# Mutating a minibinder against an Aliikangiella monooxygenase

The target is the antibiotic biosynthesis monooxygenase from Aliikangiella.

Target sequence: MIRVIIERQINDGCFHDYLDLIRRARKQATAIDGFIAGELLHEKSNENHAVIISSWENCESWESWLNSEERKAVMSDMRPLLENDEKITVLESSQLLS

Starting minibinder: DLLDFIRRNFPEEDRRAFLILARVALRLLRKARSPGEVARAVSQFVRNVSRFATPDNPEAVARLVELFKRLARRVRRRLGR

Backbone model:
């Protein structure tokens, strides 16, 4: 199992447009074999700082979503809503390293 | 208008992004209640269109920015009354 953290800074006035896209993206991601869970989070004092924490069975499952035509289409519409490129951090358990 | 300018002056692969940027900018301008909010909307639009500019569209981007700035000046004048 791996975890993936995605951080995004949303432009002013784009919060609801972002939510519409992210709800669509979540539906698509949950259909990928190896998807386990996902949380759509926002910084309490700054809703335009969005964070996704997701869990996947393995890197191959995550990469299947990351490189999918469905994700590419959502990200094409999302990129204008963001101040800059998203930051993706892929994490594994310290136990797997031992 | 701003959206028609984008449709006529940008290649198809760029239009969707610029249309989204313009729609957001127009929304911010409609909601603005102070000259400061107008200035922030302009600043955001200029920054965002600059992220999507290519060497192939510098005149179109410059004209797009100027069109939005003219609209923003009209809104600012109304708010100053």
């Amino acid at each position: 199992m791996i975890r993936v953290i995605i951080e995004r800074q949303i432009n002013d006035g784009c919060f609801h447009d972002y939510l519409d896209l992210i709800r669509r993206a979540r539906k698509q991601a949950t259909a990928i074999d190896g998807f386990i869970a996902g949380e759509l989070l926002h910084e309490k004092s700054n809703e335009n700082h969005a964070v996704i924490i997701s869990s996947w069975e393995n890197c191959e499952s995550w990469e299947s979503w990351l490189n999918s035509e469905e994700r590419k289409a959502v990200m094409s519409d999302m990129r204008p809503l963001l101040e800059n490129d998203e930051k993706i951090t892929v994490l594994e358990s310290s136990q797997l390293l031992s | 208008d701003l959206l028609d300018f984008i449709r006529r002056n940008f290649p198809e692969e760029d239009r969707r992004a610029f249309l989204i940027l313009a729609r957001v900018a127009l929304r911010l301008l409609r909601k603005a209640r102070s000259p400061g909010e107008v200035a922030r909307a302009v600043s955001q639009f200029v920054r965002n269109v600059s992220r999507f500019a290519t060497p192939d569209n510098p005149e179109a981007v410059a004209r797009l920015v100027e069109l939005f700035k003219r609209l923003a000046r009209r809104v600012r004048r109304r708010l100053g009354r």

All structures and binding effects described here come from computation rather than measurement.

Candidate 1. With R23E, R27I, L28R and Q44F, predicted binding goes down sharply. In the parent (the best design so far), Arg27 on binder helix 2 forms a salt bridge with target Asp17 and a hydrogen bond to the Gly13 backbone. Binder Leu28 rests against target Asp12, while Gln44 on helix 3 lies against target Asn11 and bonds to the Asp12 backbone. Binder Arg23 has no steady contact. The candidate cannot be placed reliably on the target, perhaps because isoleucine and phenylalanine cannot replace those polar bonds, though no single mutation can be blamed.

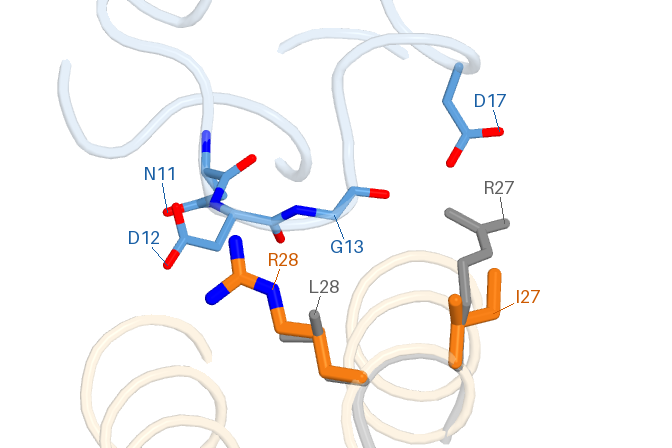
L28R and R27I laid onto the parent's pose near target Asn11, Asp12, Gly13 and Asp17, with old side chains gray, new ones orange and target residues blue. Dashes in these pictures mark polar contacts in a single prediction; the text counts only contacts that most of the models share.

Candidate 2. What R16H produces is tighter predicted binding. On binder helix 2, Arg16 forms a salt bridge with target Asp77; histidine instead hydrogen-bonds to that aspartate and packs against it. The compact ring may make up in fit what it gives away in charge. This candidate becomes the parent.

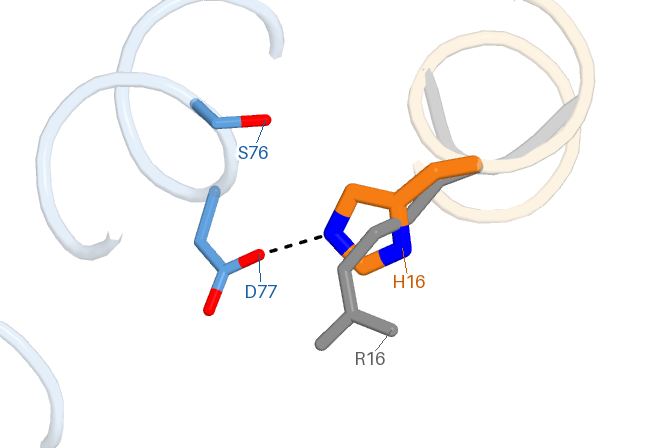
R16H beside target Ser76 and Asp77.

Candidate 3. Under R51E, the modelled interface becomes much weaker. Arg51, on binder helix 3, hydrogen-bonds to the backbone of target Arg79 and Leu82, lies against Glu83 and Asn84, and pairs with Asp85. Glutamate might seem a cure for its closeness to the positive Arg79, but no dependable binding pose emerges. The likely problem is that glutamate cannot donate hydrogen bonds and brings a negative charge toward two acidic target residues.

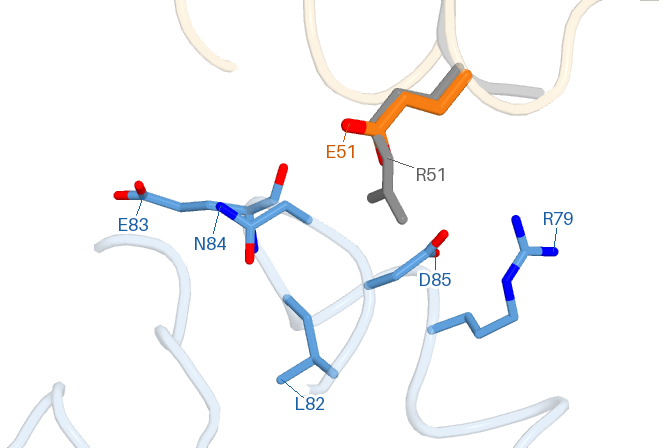
R51E laid onto the parent's pose, with target Arg79, Leu82, Glu83, Asn84 and Asp85.

Candidate 4. The model says R8A with L28Q greatly weakens the interface. Binder Arg8, on helix 1, has no steady target contact, whereas Leu28 sits against target Asp12. The candidate's placement is uncertain. Losing the leucine's packing could be responsible, but so could an indirect effect of Ala8 on the binder's fold.

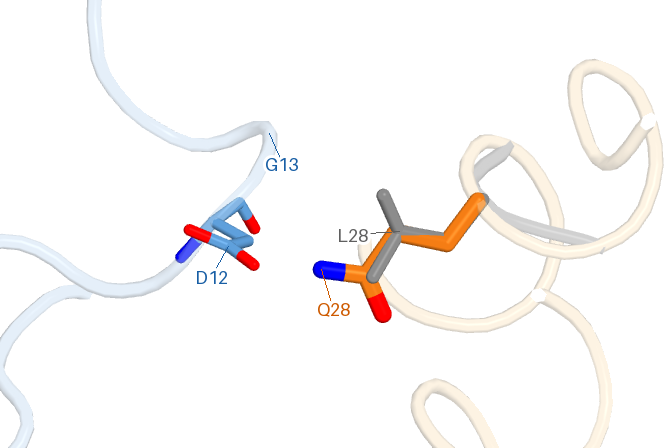
L28Q laid onto the parent's pose, near target Asp12 and Gly13.

Candidate 5. With A17Y, N48V, R51E and F52W, predicted binding falls steeply. In the parent, binder Ala17 grazes target Pro80, Asn48 hydrogen-bonds to target Asn11, and Phe52 packs against target Arg79 and Pro80. The mutations crowd larger rings toward the proline and remove the Asn48 bond, and no reliable pose results. Since R51E is very damaging alone, we learn little about the other three.

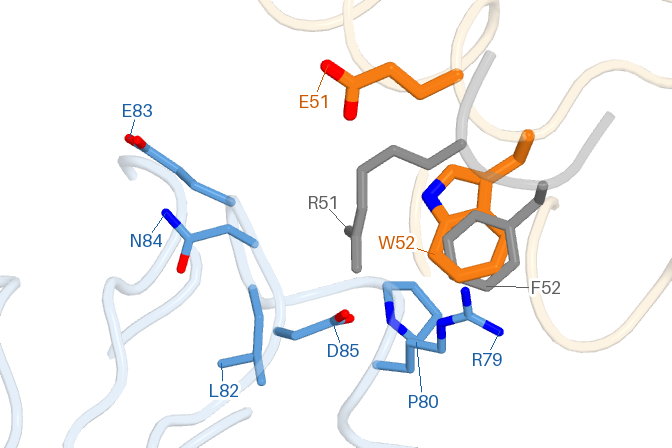
R51E and F52W, with target Arg79, Pro80 and Leu82 through Asp85.

Candidate 6. What L21F, L28Y, R47K and F52K produce is far weaker predicted binding. Binder Leu21 and Phe52 both cover target Pro80, Leu28 meets Asp12, and Arg47 only brushes Asn11. The model cannot settle this candidate on the target. Plausibly, Lys52 exchanges a nonpolar ring for a positive charge beside target Arg79, while the new aromatic residues need more room than the leucines, but these effects cannot be separated.

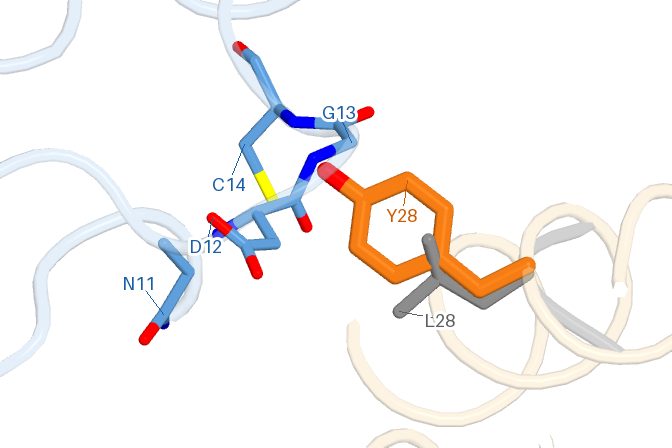
L28Y laid onto the parent's pose, beside target Asn11, Asp12, Gly13 and Cys14.

Candidate 7. Under L21A and R27F, the computed interface becomes much weaker, with no trustworthy pose. Alanine is probably too short to reproduce the packing of binder Leu21 on target Pro80. Phenylalanine can make neither Arg27's salt bridge to target Asp17 nor its bond to the Gly13 backbone. Either loss on helix 2 could matter.

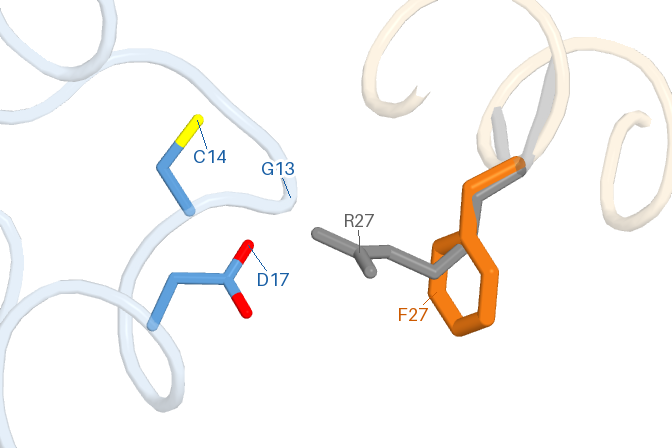
R27F laid onto the parent's pose, near target Gly13, Cys14 and Asp17.

Candidate 8. The model says A17P with A53E strengthens the interface. Binder position 17, on helix 2, only grazes target Pro80 before and after, and position 53, in a loop, has no steady target contact in either form. The contacts do not explain the gain, although proline might help by restricting the backbone. Both mutations pass into the new parent.

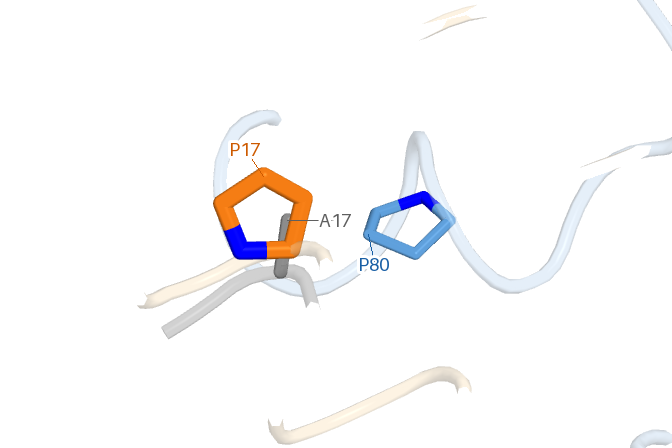
A17P next to target Pro80.

Candidate 9. With Q44N, predicted binding drops sharply. Binder Gln44 lies against target Asn11 and hydrogen-bonds to the Asp12 backbone, whereas Asn44 makes only glancing contact with Asp12. The amide group is the same, but the side chain is one carbon shorter. In this parent, that appears to leave it out of reach of the backbone.

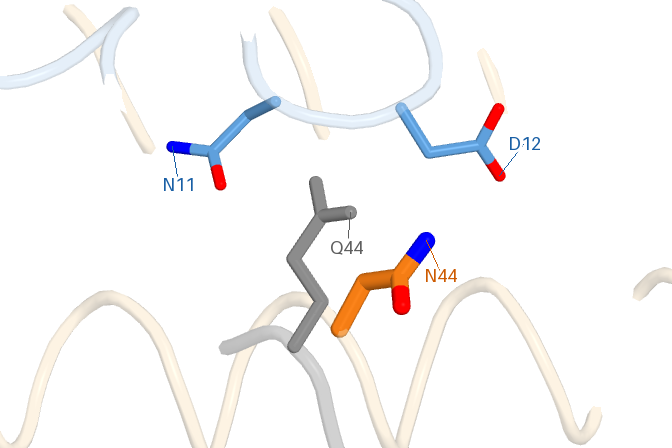
Q44N beside target Asn11 and Asp12.

Candidate 10. What F52W produces is weaker predicted binding. Tryptophan packs against target Arg79 and Pro80 just as binder Phe52 does, and binder Pro17 now also packs on Pro80. These contacts do not account for the decline; the larger ring may simply fit less comfortably.

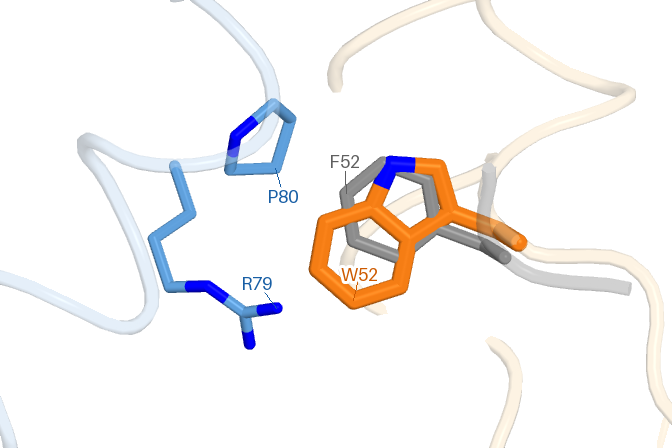
F52W against target Arg79 and Pro80.

Candidate 11. Under L28Q and Q44S, the modelled interface becomes far weaker. Binder Leu28, by now only brushing target Asp12 and Gly13, gives way to a glutamine that hydrogen-bonds to the Asp12 backbone. Ser44, however, loses both of Gln44's contacts, with Asn11 and with that same backbone. As in candidate 9, shortening position 44 may be costly, and a new bond from helix 2 does not appear to compensate.

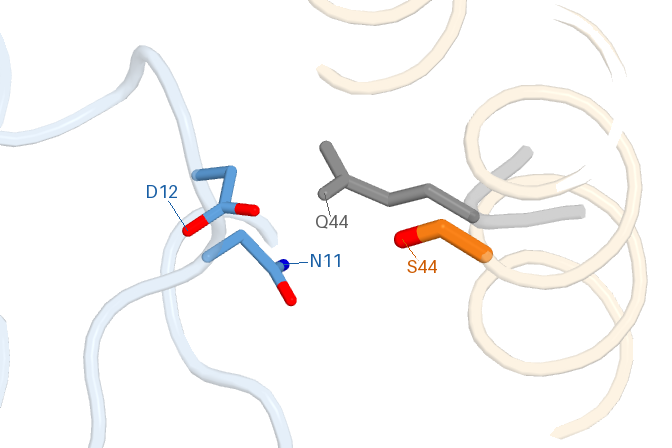
Q44S near target Asn11 and Asp12.

Candidate 12. The model says H16R, L28N, Q44N and N48Y together strengthen the interface. Binder Arg16 restores the salt bridge to target Asp77 and packs against it, replacing histidine's hydrogen bond and its contact with Ser76. Asn28 bonds to the target Gly13 backbone, and Asn44 to Asp12. Tyr48 trades the old hydrogen bond to target Asn11 for packing against it, and bonds to the Asp12 backbone. It thus does the job Gln44 did, which may be why Q44N, so harmful alone, is acceptable here. Elsewhere, binder Arg40 gains a salt bridge with target Asp12, Ile20 packs on Leu81 and Val24 on Asp17, while Arg27 loses its bond to Gly13 and Arg51 lets go of Asn84 and Asp85. The credit belongs to the combination, and all four mutations enter the new parent.

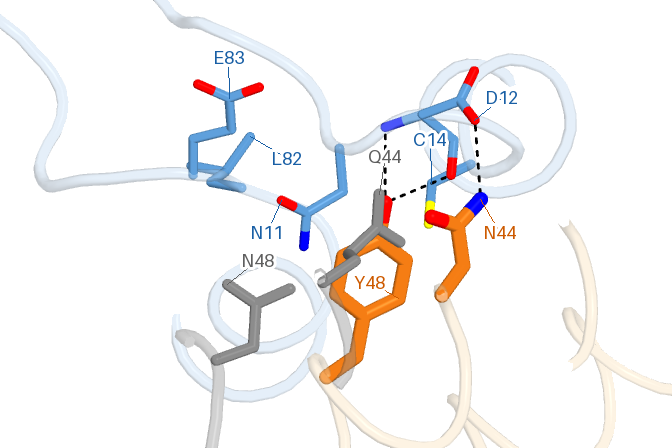
N48Y and Q44N, with target Asn11, Asp12, Cys14, Leu82 and Glu83.

Candidate 13. With R16P, I20L, N28D and R40D, predicted binding goes down by a wide margin, and the pose is uncertain. The mutations remove the salt bridges from binder Arg16 to target Asp77 and from Arg40 to target Asp12. They also reshape Ile20, which packs against target Asp77, Pro80 and Leu81, and take away the amide that Asn28 offers the Gly13 backbone. Two new aspartates near target Asp12 probably add repulsion, though none of these changes is tested alone.

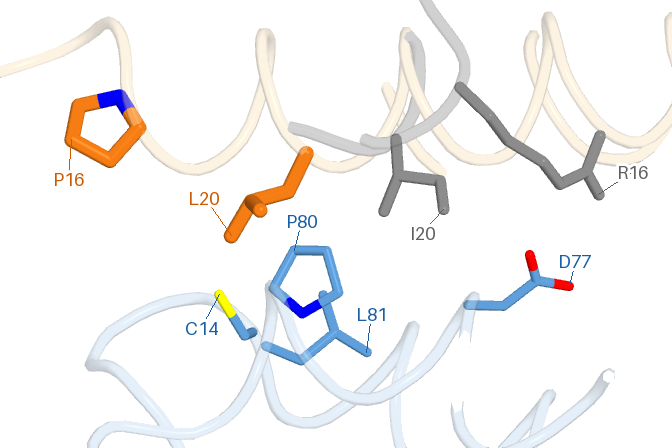
I20L and R16P, with target Cys14, Asp77, Pro80 and Leu81.

Candidate 14. What I20V, L21F, V24I and Y48R produce is much weaker predicted binding. The first three resize the nonpolar face of binder helix 2, where Ile20 and Leu21 meet target Pro80 and Val24 meets Cys14 and Asp17. The fourth removes the tyrosine that engages target Asn11 and Asp12. With no reliable pose to inspect, disturbed packing and the lost ring are both possible causes.

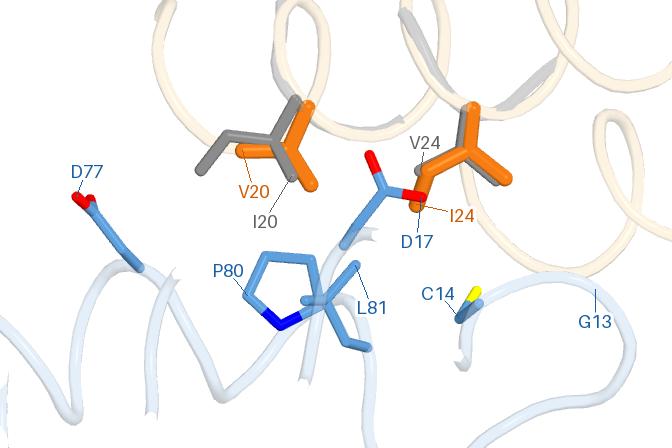
V24I and I20V laid onto the parent's pose, with target Gly13, Cys14, Asp17, Asp77, Pro80 and Leu81.

Candidate 15. Under R40K, the computed interface becomes neither appreciably stronger nor weaker. On binder helix 3, lysine keeps the salt bridge that Arg40 makes with target Asp12, suggesting that either long, positive side chain will serve. The parent stays as it is.

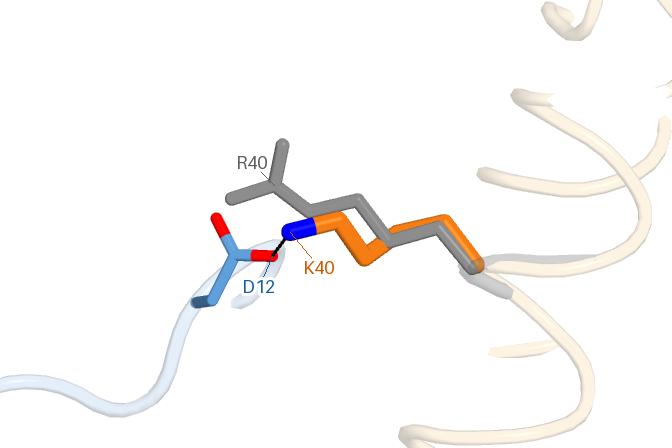
R40K beside target Asp12.

Candidate 16. The model says V24A with R51K leaves the interface about as strong as before. Binder Ala24 only grazes target Cys14 and Asp17, against which valine packs. Lys51 loses the bond to the target Leu82 backbone but also the close approach to Arg79, and lightly touches Asn11, Leu82 and Glu83. Meanwhile binder Pro17 packs on target Pro80 and Arg47 pairs with Glu83, gains that may offset the losses. The parent is kept.

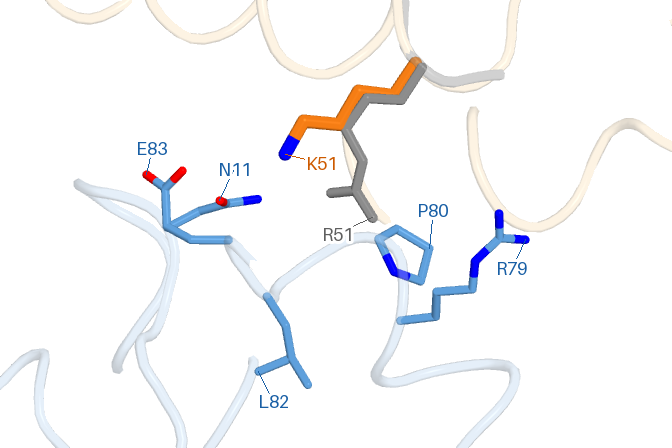
R51K among target Asn11, Arg79, Pro80, Leu82 and Glu83.

Candidate 17. With V24K, predicted binding falls sharply. The lysine itself looks well connected: it still packs on target Cys14, bonds to the Gly13 backbone and forms a salt bridge with Asp17. The Pro17 and Arg47 contacts of candidate 16 also appear. Yet binder Ile20 loses target Leu81, and Asn28 loses its bond to Gly13. A long, charged side chain in this snug site probably displaces its neighbours and is costly to shield from water. Added contacts need not mean a better design.

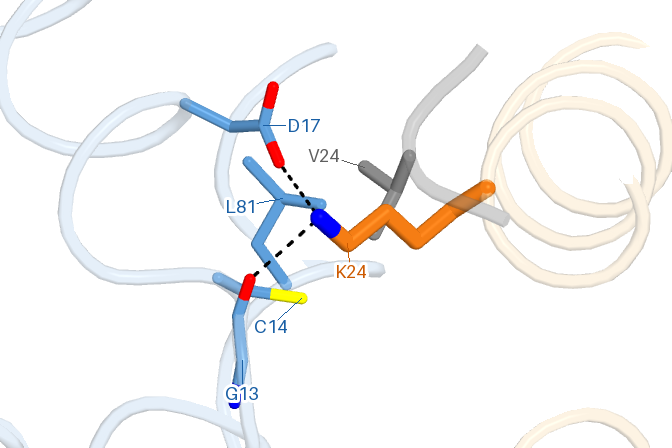
V24K with target Gly13, Cys14, Asp17 and Leu81.

The best design overall is candidate 12, which has a confidently modelled interface and is predicted to bind far better than the starting design. It carries A17P, L28N, Q44N, N48Y and A53E, with position 16 back to arginine.

Final sequence: DLLDFIRRNFPEEDRRPFLILARVALRNLRKARSPGEVARAVSNFVRYVSRFETPDNPEAVARLVELFKRLARRVRRRLGR

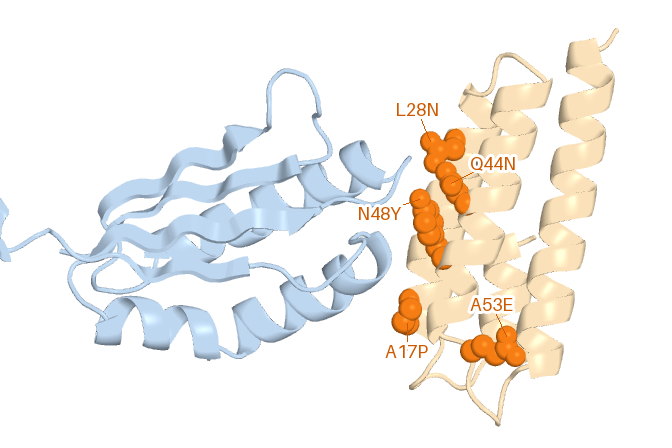
The final complex, with the target pale blue, the binder pale orange and the side chains that differ from the start as orange spheres.

For this target, the predictions favor a nonpolar centre bordered by positive charges and hydrogen bonds. Binder Ile20, Leu21 and Phe52 cover target Pro80, with phenylalanine preferred to tryptophan at 52. Position 24, against target Cys14 and Asp17, suits a small nonpolar residue: valine, or alanine in the one pairing tried.

Around that centre, the favored design sets binder Arg16 against target Asp77, Arg27 against Asp17, and Arg40 against Asp12. Histidine also serves at 16, beating arginine in the starting design, and lysine serves at 40. The target's Asn11 to Gly13 loop calls for hydrogen-bonding partners that can reach it, supplied either by binder Gln44 with Asn48 or, in the best design, by Asn28, Asn44 and Tyr48 together. Position 51 favors a positive residue near the target's Leu82 backbone. Pro17 and Glu53 help as a pair, for reasons the contacts leave open.

The predictions argue most directly against glutamate at 51, lysine at 24, and shortening Gln44 with nothing to take over its contacts. Acidic residues near target Asp12, nonpolar replacements for Arg27 and resizing Ile20 or Leu21 also look unfavorable, though that evidence comes only from combined mutations.